Ranking Nanobody Variants Against Methionine Adenosyltransferase

A surface that mixes charged and nonpolar groups poses a chemical problem: a binder must cover the nonpolar patches without stripping water from charges it cannot pair. This site on methionine adenosyltransferase, from spotted fever group bacteria, sets an acidic helix beside loops bearing aliphatic, aromatic and polar side chains. All structures and outcomes below come from computation, and none has been measured.

Target sequence: MVFGYACNETDSFMPAPIYYAHLLMTRQVYLRKQNILSWLRPDAQSQVTLRYENNKPIAIDTVVLSTQHHPAIQQKDLIEAVMEEIIKQALPSNLLHKDTKYLINPTGRFL

Starting nanobody: DVQLVESGGGLVQPGGSLRLSCAASGFLGDIKFMGWFRQAPGKEREFIGAILWSGGETYYAVSEKGRFTISRDNSKNTLYLQMNSLRPEDTAVYYCAALKKLWRPREPEYYDYWGQGTLVTVSS

Modelled complex:
Amino acid sequence: MVFGYACNETDSFMPAPIYYAHLLMTRQVYLRKQNILSWLRPDAQSQVTLRYENNKPIAIDTVVLSTQHHPAIQQKDLIEAVMEEIIKQALPSNLLHKDTKYLINPTGRFL
Amino acid sequence: DVQLVESGGGLVQPGGSLRLSCAASGFLGDIKFMGWFRQAPGKEREFIGAILWSGGETYYAVSEKGRFTISRDNSKNTLYLQMNSLRPEDTAVYYCAALKKLWRPREPEYYDYWGQGTLVTVSS
């Protein structure tokens, strides 16, 4: 498996895992600045792990996304919004497998 | 179900101020945002601002220049819109609305509950 990490400050040509992590962060910035997910805060990071066969990416194995948010936001609501508006919108649906693992703010609240 | 009733509209001179109220009743436990919109004759409903209901943080339209302030009174389940330095172009029907989701608070088509509106007329 190969993973990529991005913060919402990076901009470069990258291997596929890092490219997908960057797309997540670009989407987070867009949603925050356009008041679509207005309770998002600036600090965010993501990791994407790909499964490869014959040197081709065949699936996204794991998506980790941590995002700073308003203190009043409950974990359940955060997970729903991030899944529907960030992950599903930014990543190619043909790589999101039924076995793909999603870890959104896995340690709880993010300051 | 949620019911929203706006009040406080009326005729006001340019430069004047007005405070609108929105009394909310019914089951509010699923409400994430409460918002204010307005609709001038012949125009689409325009987002003014919203408040995150559980936390009190306010969000205003990008075009908003700080003349309007959204607040709430938790003890009365009441949302307020304080409007200052009113201009004739602020003439519109003002609506209170409630949203059950945490996204897209500026888009009226996503709001679940609406008040009947209260008319504000700014004229000399």

Residues are numbered sequentially along each chain, without an antibody numbering scheme. Of the nanobody's binding loops, CDR1 pairs K32 with target D77, CDR2 meets target S38, R41, H70 and I73, and CDR3 spans the target's I36 to W39 loop and its acidic helix, D77 to E85. Every mutation is in the nanobody. Each candidate is built on the running best, initially the starting sequence, and ranked against it.

1. S54A, Y59Q and W103K together rank higher and become the running best. In CDR2, position 54 still only grazes target A72, while Q59 trades tyrosine's packing on target S38 for a hydrogen bond to the backbone of target I36. In CDR3, W103 lay against target L37, E80, A81 and E85, whereas lysine merely brushes L37 and E85. The net gain does not show that each mutation helps.

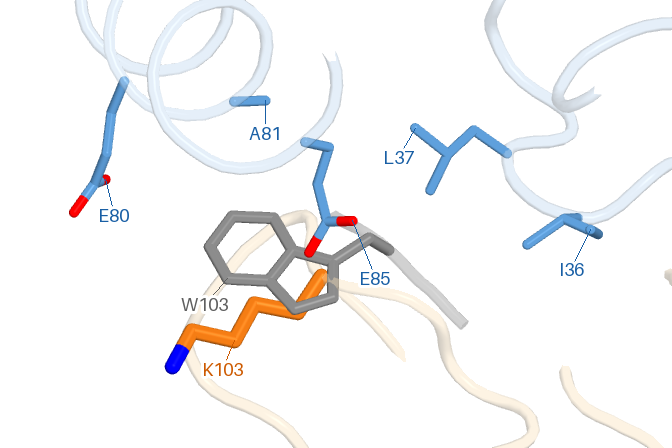
W103K near target I36, L37, E80, A81 and E85, with the old side chain gray, the new one orange and target residues blue. Dashes in these pictures mark polar contacts in a single prediction; some don't hold up in repeat predictions, and the text doesn't count them.

2. G55A is predicted to be neutral and is not kept. The CDR2 glycine lightly touches target H70 and A72; alanine rests against H70, to which binder E57 gains a hydrogen bond. There appears to be room for a methyl group, but little reward for it.

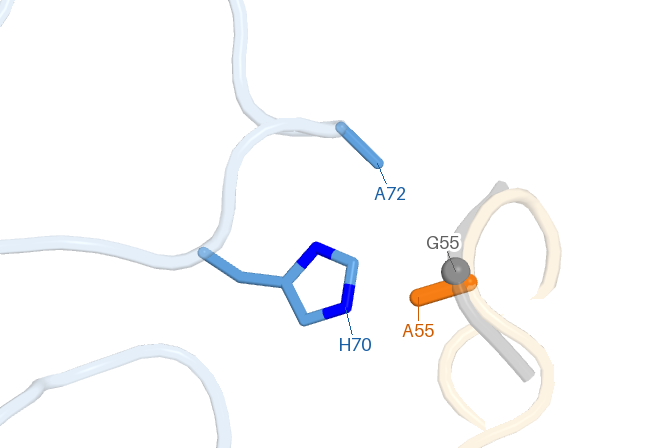
G55A beside target H70 and A72.

3. R106M is computed to be favorable and is carried forward. This CDR3 position exchanges a hydrogen bond to the backbone of target N35 for packing on target I36, and binder Q59 adds hydrogen bonds to target N35 and S38. A flexible nonpolar side chain plausibly suits the isoleucine better than a charged one does.

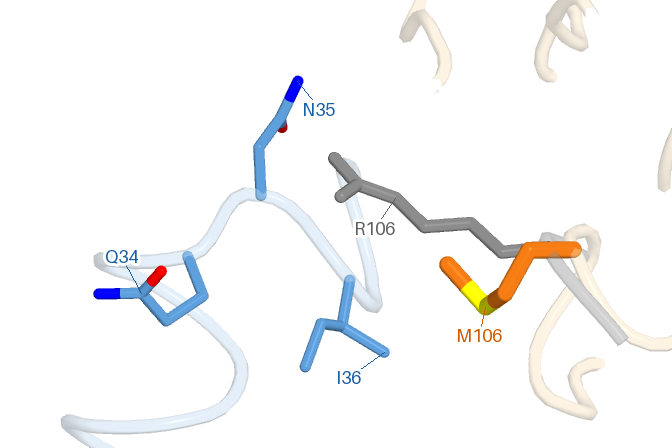
R106M beside target Q34, N35 and I36.

4. Q59Y ranks lower, so glutamine stays. The restored tyrosine leans on target S38 but forfeits the hydrogen bonds to that serine and to the backbone of target N35 and I36. This loop seems to prefer an amide partner to a ring, which suggests that Y59Q contributed to the gain in candidate 1.

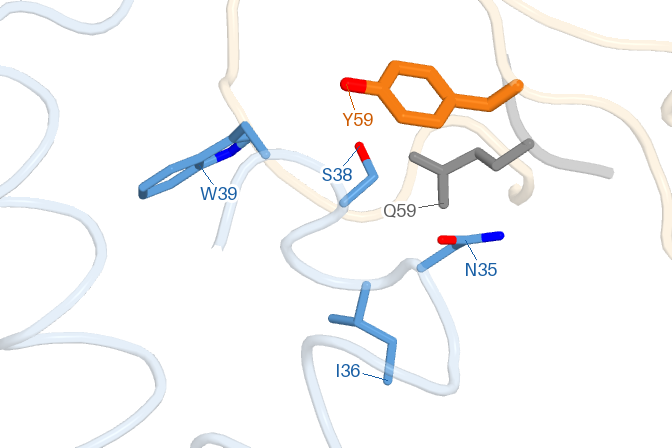
Q59Y with target N35, I36, S38 and W39.

5. Q59N with K103W is superior by the score and becomes the running best. The shorter amide keeps a hydrogen bond to target S38 and packs against target N35. Tryptophan replaces lysine's glancing contacts with a broad face on target E80, A81, E84 and E85, probably covering the nonpolar stems of the glutamates. Backbone hydrogen bonds also form from binder L102 to target W39 and binder R104 to target I36. Neither mutation can be credited alone.

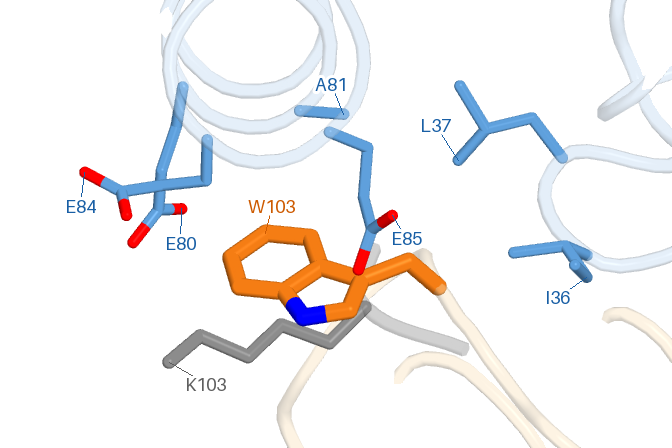
K103W with target I36, L37, E80, A81, E84 and E85.

6. A54S, L99N and L102P are predicted to weaken binding greatly and are dropped. Position 54 stays marginal, and position 99 has no stable target contact in either form. In CDR3, L102 nestles among target W39, I73 and D77; proline loses I73. That loss or proline's backbone constraint may be responsible, although L99N could also disturb the loop from within.

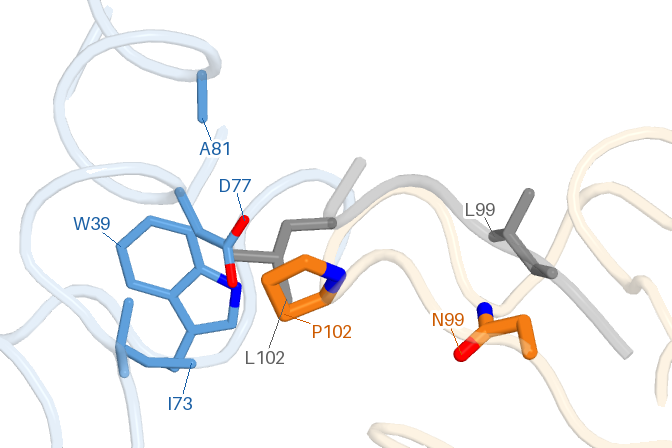
L102P and L99N, with target W39, I73, D77 and A81.

7. L102W with M106L ranks far lower and is discarded. W102 retains leucine's partners, reaches target A72 and hydrogen bonds to target D77, while L106 keeps target I36 but loses N35. Elsewhere, binder K32 loses its salt bridge to D77, and binder L52 and N59 lose their packing on target I73 and hydrogen bond to target S38, respectively. The bulky indole may gain its contacts by displacing its neighbors.

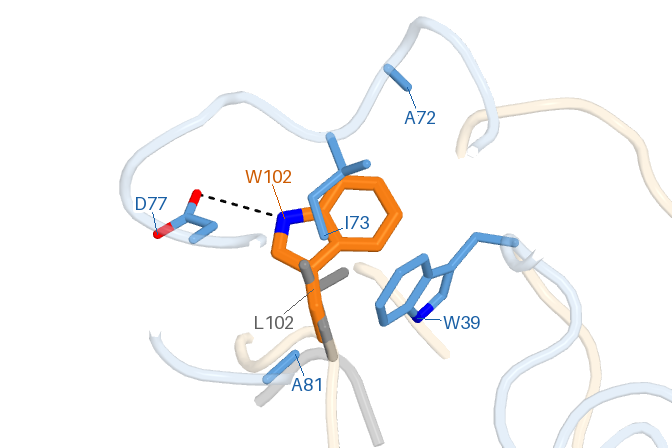
L102W among target W39, A72, I73, D77 and A81.

8. K32R, K100R and K101G are computed to be strongly unfavorable, leaving the running best unchanged. Beforehand, only K32 of the three holds a steady contact, its salt bridge to target D77. The candidate cannot be placed reliably on the target, so its contacts are unknown. Altered salt bridge geometry and a looser CDR3 are both possible causes.

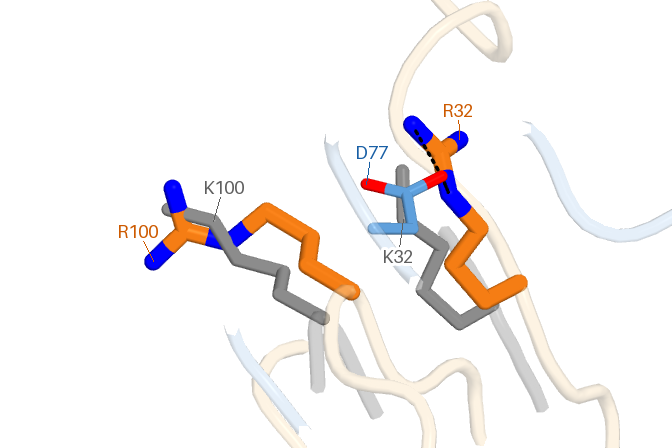
K32R and K100R, with target D77.

9. W103R is inferior by the score, and tryptophan is retained. Arginine forms a salt bridge with target E85 and still lies against E84, but leaves target E80 and A81. The backbone hydrogen bonds of binder L102 and R104 also disappear. Even on an acidic helix, a complementary charge apparently fails to replace a broad ring that helps seat the loop.

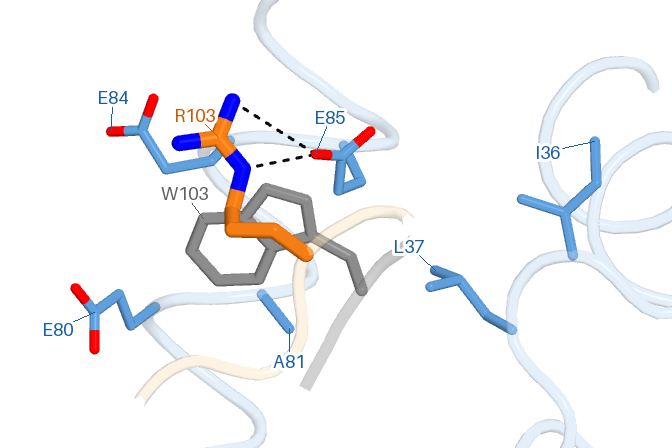
W103R with target I36, L37, E80, A81, E84 and E85.

10. L52P, L102E and P105A are predicted to be highly deleterious and are not adopted. In the running best, both leucines contact target W39 and I73, while P105 skims target N35 and I36. No dependable arrangement emerges for the new complex. Removing both leucines and bringing a carboxylate near target D77 would be expected to spoil this largely nonpolar patch.

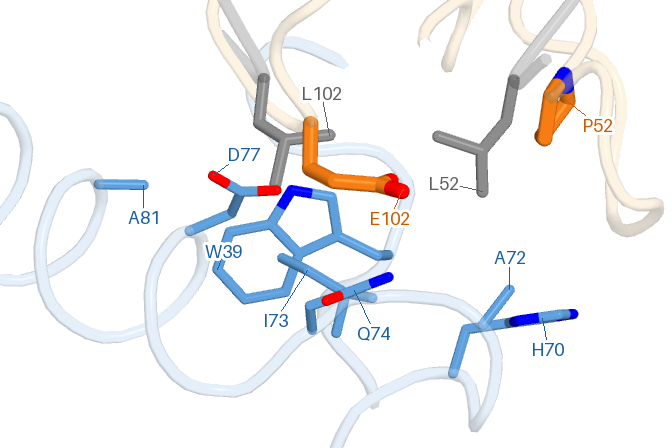
L102E and L52P, with target W39, H70, A72, I73, Q74, D77 and A81.

11. L102R ranks far lower, so leucine remains. Arginine pairs with target E85, abandoning target W39, I73 and D77 along with the backbone hydrogen bond to W39. Binder K32 switches from target D77 to E80. This single mutation gives the clearest evidence on position 102: new salt bridges seem unable to repay the loss of leucine's nonpolar fit.

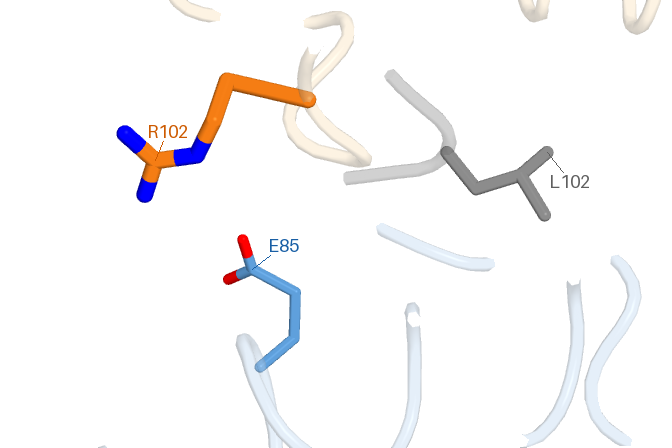
L102R and target E85, with the old binder laid onto the new pose.

12. T58A leaves the ranking essentially unchanged and is not carried forward. Neither residue at this CDR2 position makes a lasting target contact, so the threonine hydroxyl appears dispensable.

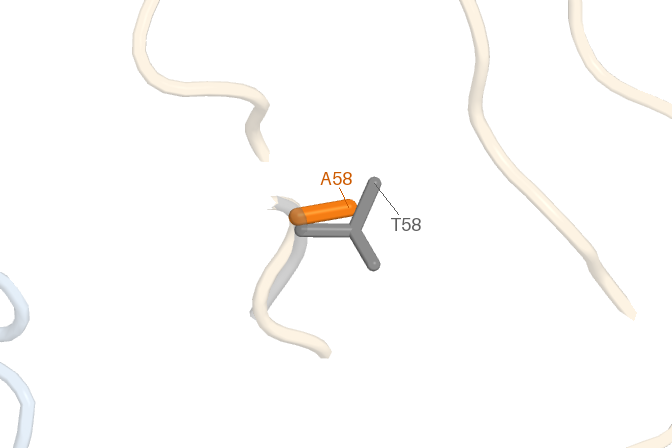
T58A, with no target residue close enough to draw.

13. K32P, N59P and L102H are far inferior by the score and are set aside. They replace the side chains that pair with target D77, hydrogen bond to target S38 and cover target W39 and I73. Proline can supply neither polar interaction, and histidine is more polar than leucine, but the modelled complex is too uncertain to apportion the loss.

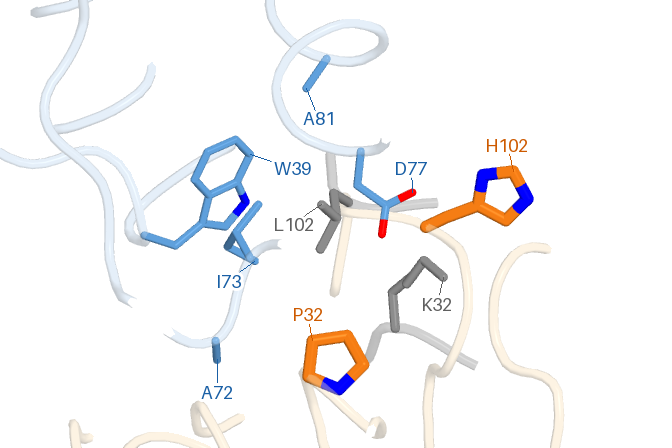
L102H and K32P, with target W39, A72, I73, D77 and A81.

14. M106G is predicted to weaken binding, and methionine stays. Without a side chain, position 106 no longer holds against target N35 and I36. Together with candidate 3, this supports a role for nonpolar packing here, although glycine's flexibility may add to the cost.

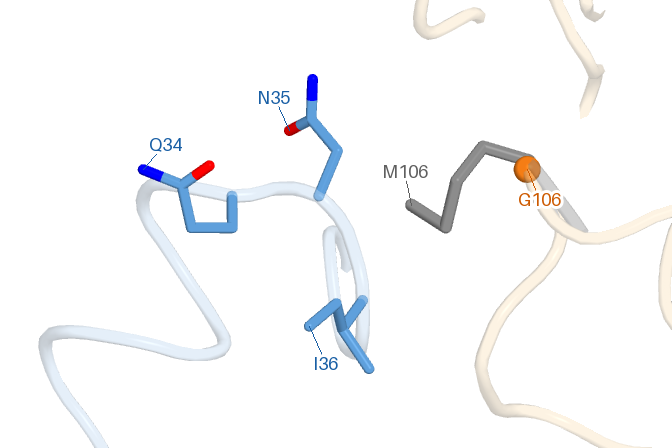
M106G beside target Q34, N35 and I36.

15. A54S, N59Y and M106G rank far lower and are not kept. Position 106 again loses its contacts, tyrosine replaces the hydrogen bond to target S38 with packing, and position 54 still scarcely reaches target A72. The drop exceeds that of M106G alone, and candidate 4 points to tyrosine as the likelier additional burden.

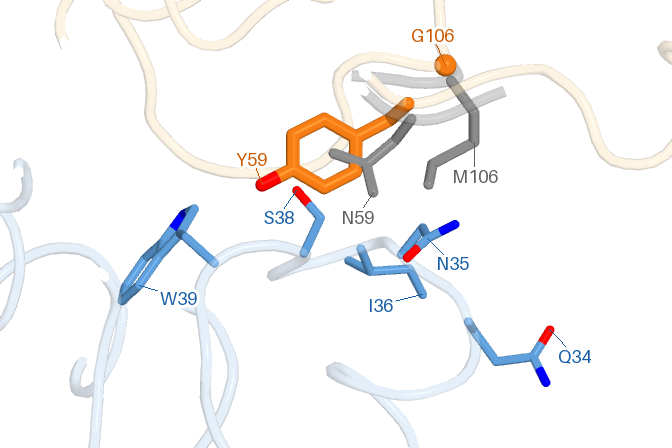
N59Y and M106G, with target Q34, N35, I36, S38 and W39.

16. K32E, N59Y and L102I are computed to be very unfavorable, so the running best stands. With no trustworthy placement, only the former contacts guide interpretation. Glutamate would face the like charge of target D77, tyrosine removes the amide that bonds to target S38, and isoleucine's branching may fit target W39 and I73 poorly.

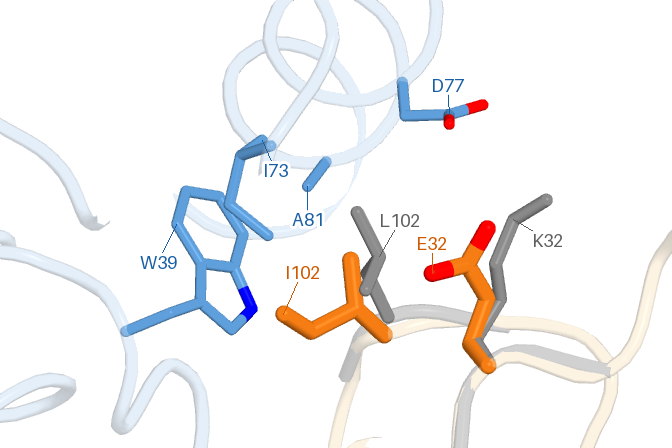
L102I and K32E near target W39, I73, D77 and A81, with the variant laid onto the earlier design's pose.

17. G55L is predicted to be strongly deleterious, and glycine is retained. Leucine presses on target H70, which glycine only grazed, and the nanobody shifts. Despite some new contacts, the salt bridges from binder K32 to target D77 and binder E57 to target R41 break. Since alanine is tolerated, the likely limit here is size.

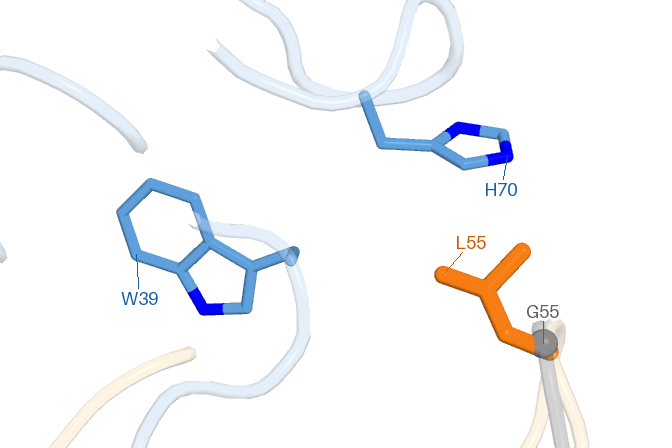
G55L near target W39 and H70, with the old binder laid onto the new pose.

18. R104Y is predicted to strengthen binding and becomes the running best. The CDR3 arginine formed a salt bridge with target E85 but also lay near the positive charge of target R27. Tyrosine preserves the packing on target I36 and E85 and the backbone hydrogen bond with I36. Binder K101 regains a salt bridge to target E80, and binder P105 settles against I36. Relief of repulsion, with these added contacts, plausibly outweighs the lost ion pair.

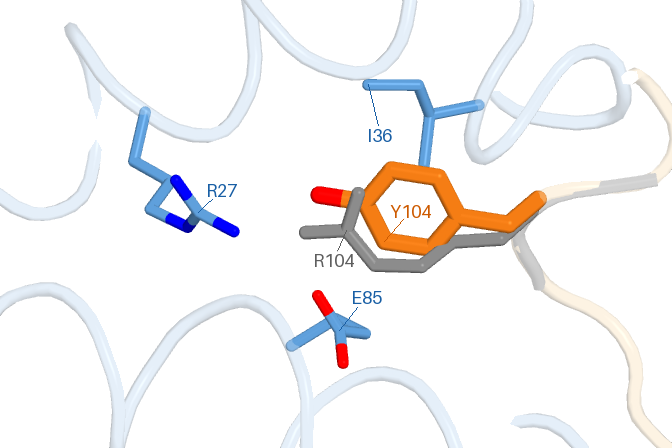
R104Y with target R27, I36 and E85.

Candidate 18 is the best of the series. It carries S54A, Y59N, R104Y and R106M, ranks far higher than the start, and has a confidently predicted interface.

Final nanobody: DVQLVESGGGLVQPGGSLRLSCAASGFLGDIKFMGWFRQAPGKEREFIGAILWAGGETNYAVSEKGRFTISRDNSKNTLYLQMNSLRPEDTAVYYCAALKKLWYPMEPEYYDYWGQGTLVTVSS

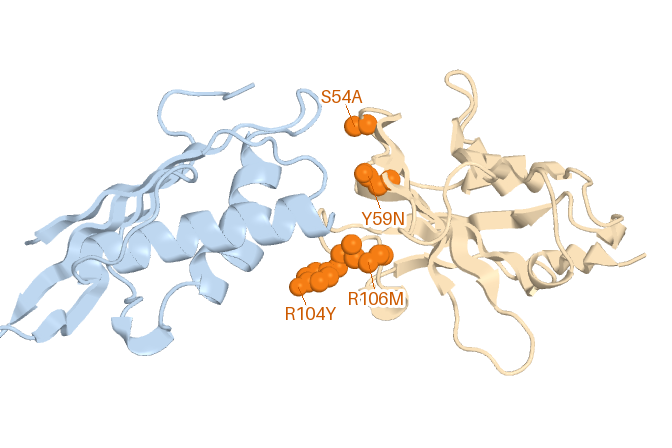
The final complex, with the target pale blue, the binder pale orange and side chains that differ from the start as orange spheres.

The predictions favor a binder whose CDR3 presents nonpolar and aromatic side chains: leucine at 102 against target W39 and I73, tryptophan at 103 along the acidic helix, and tyrosine at 104 and methionine at 106 around target I36. Backbone hydrogen bonds from positions 102 and 104 accompany this packing. In CDR2, they favor an amide at 59 that can bond to target S38. The best design also keeps L52 against target H70 and I73, and salt bridges from K32, E57 and K101 to target D77, R41 and E80, respectively, although no candidate isolates their contributions.

The predictions disfavor a bulky residue at 55, tyrosine at 59 and glycine at 106. Every candidate that replaces L102 ranks far lower, though only arginine is tested there alone. They also caution against adding positive charge simply because the helix is acidic: arginine at 102, 103 or 104 reaches target E85, yet each time ranks below an uncharged side chain that fits the local surface.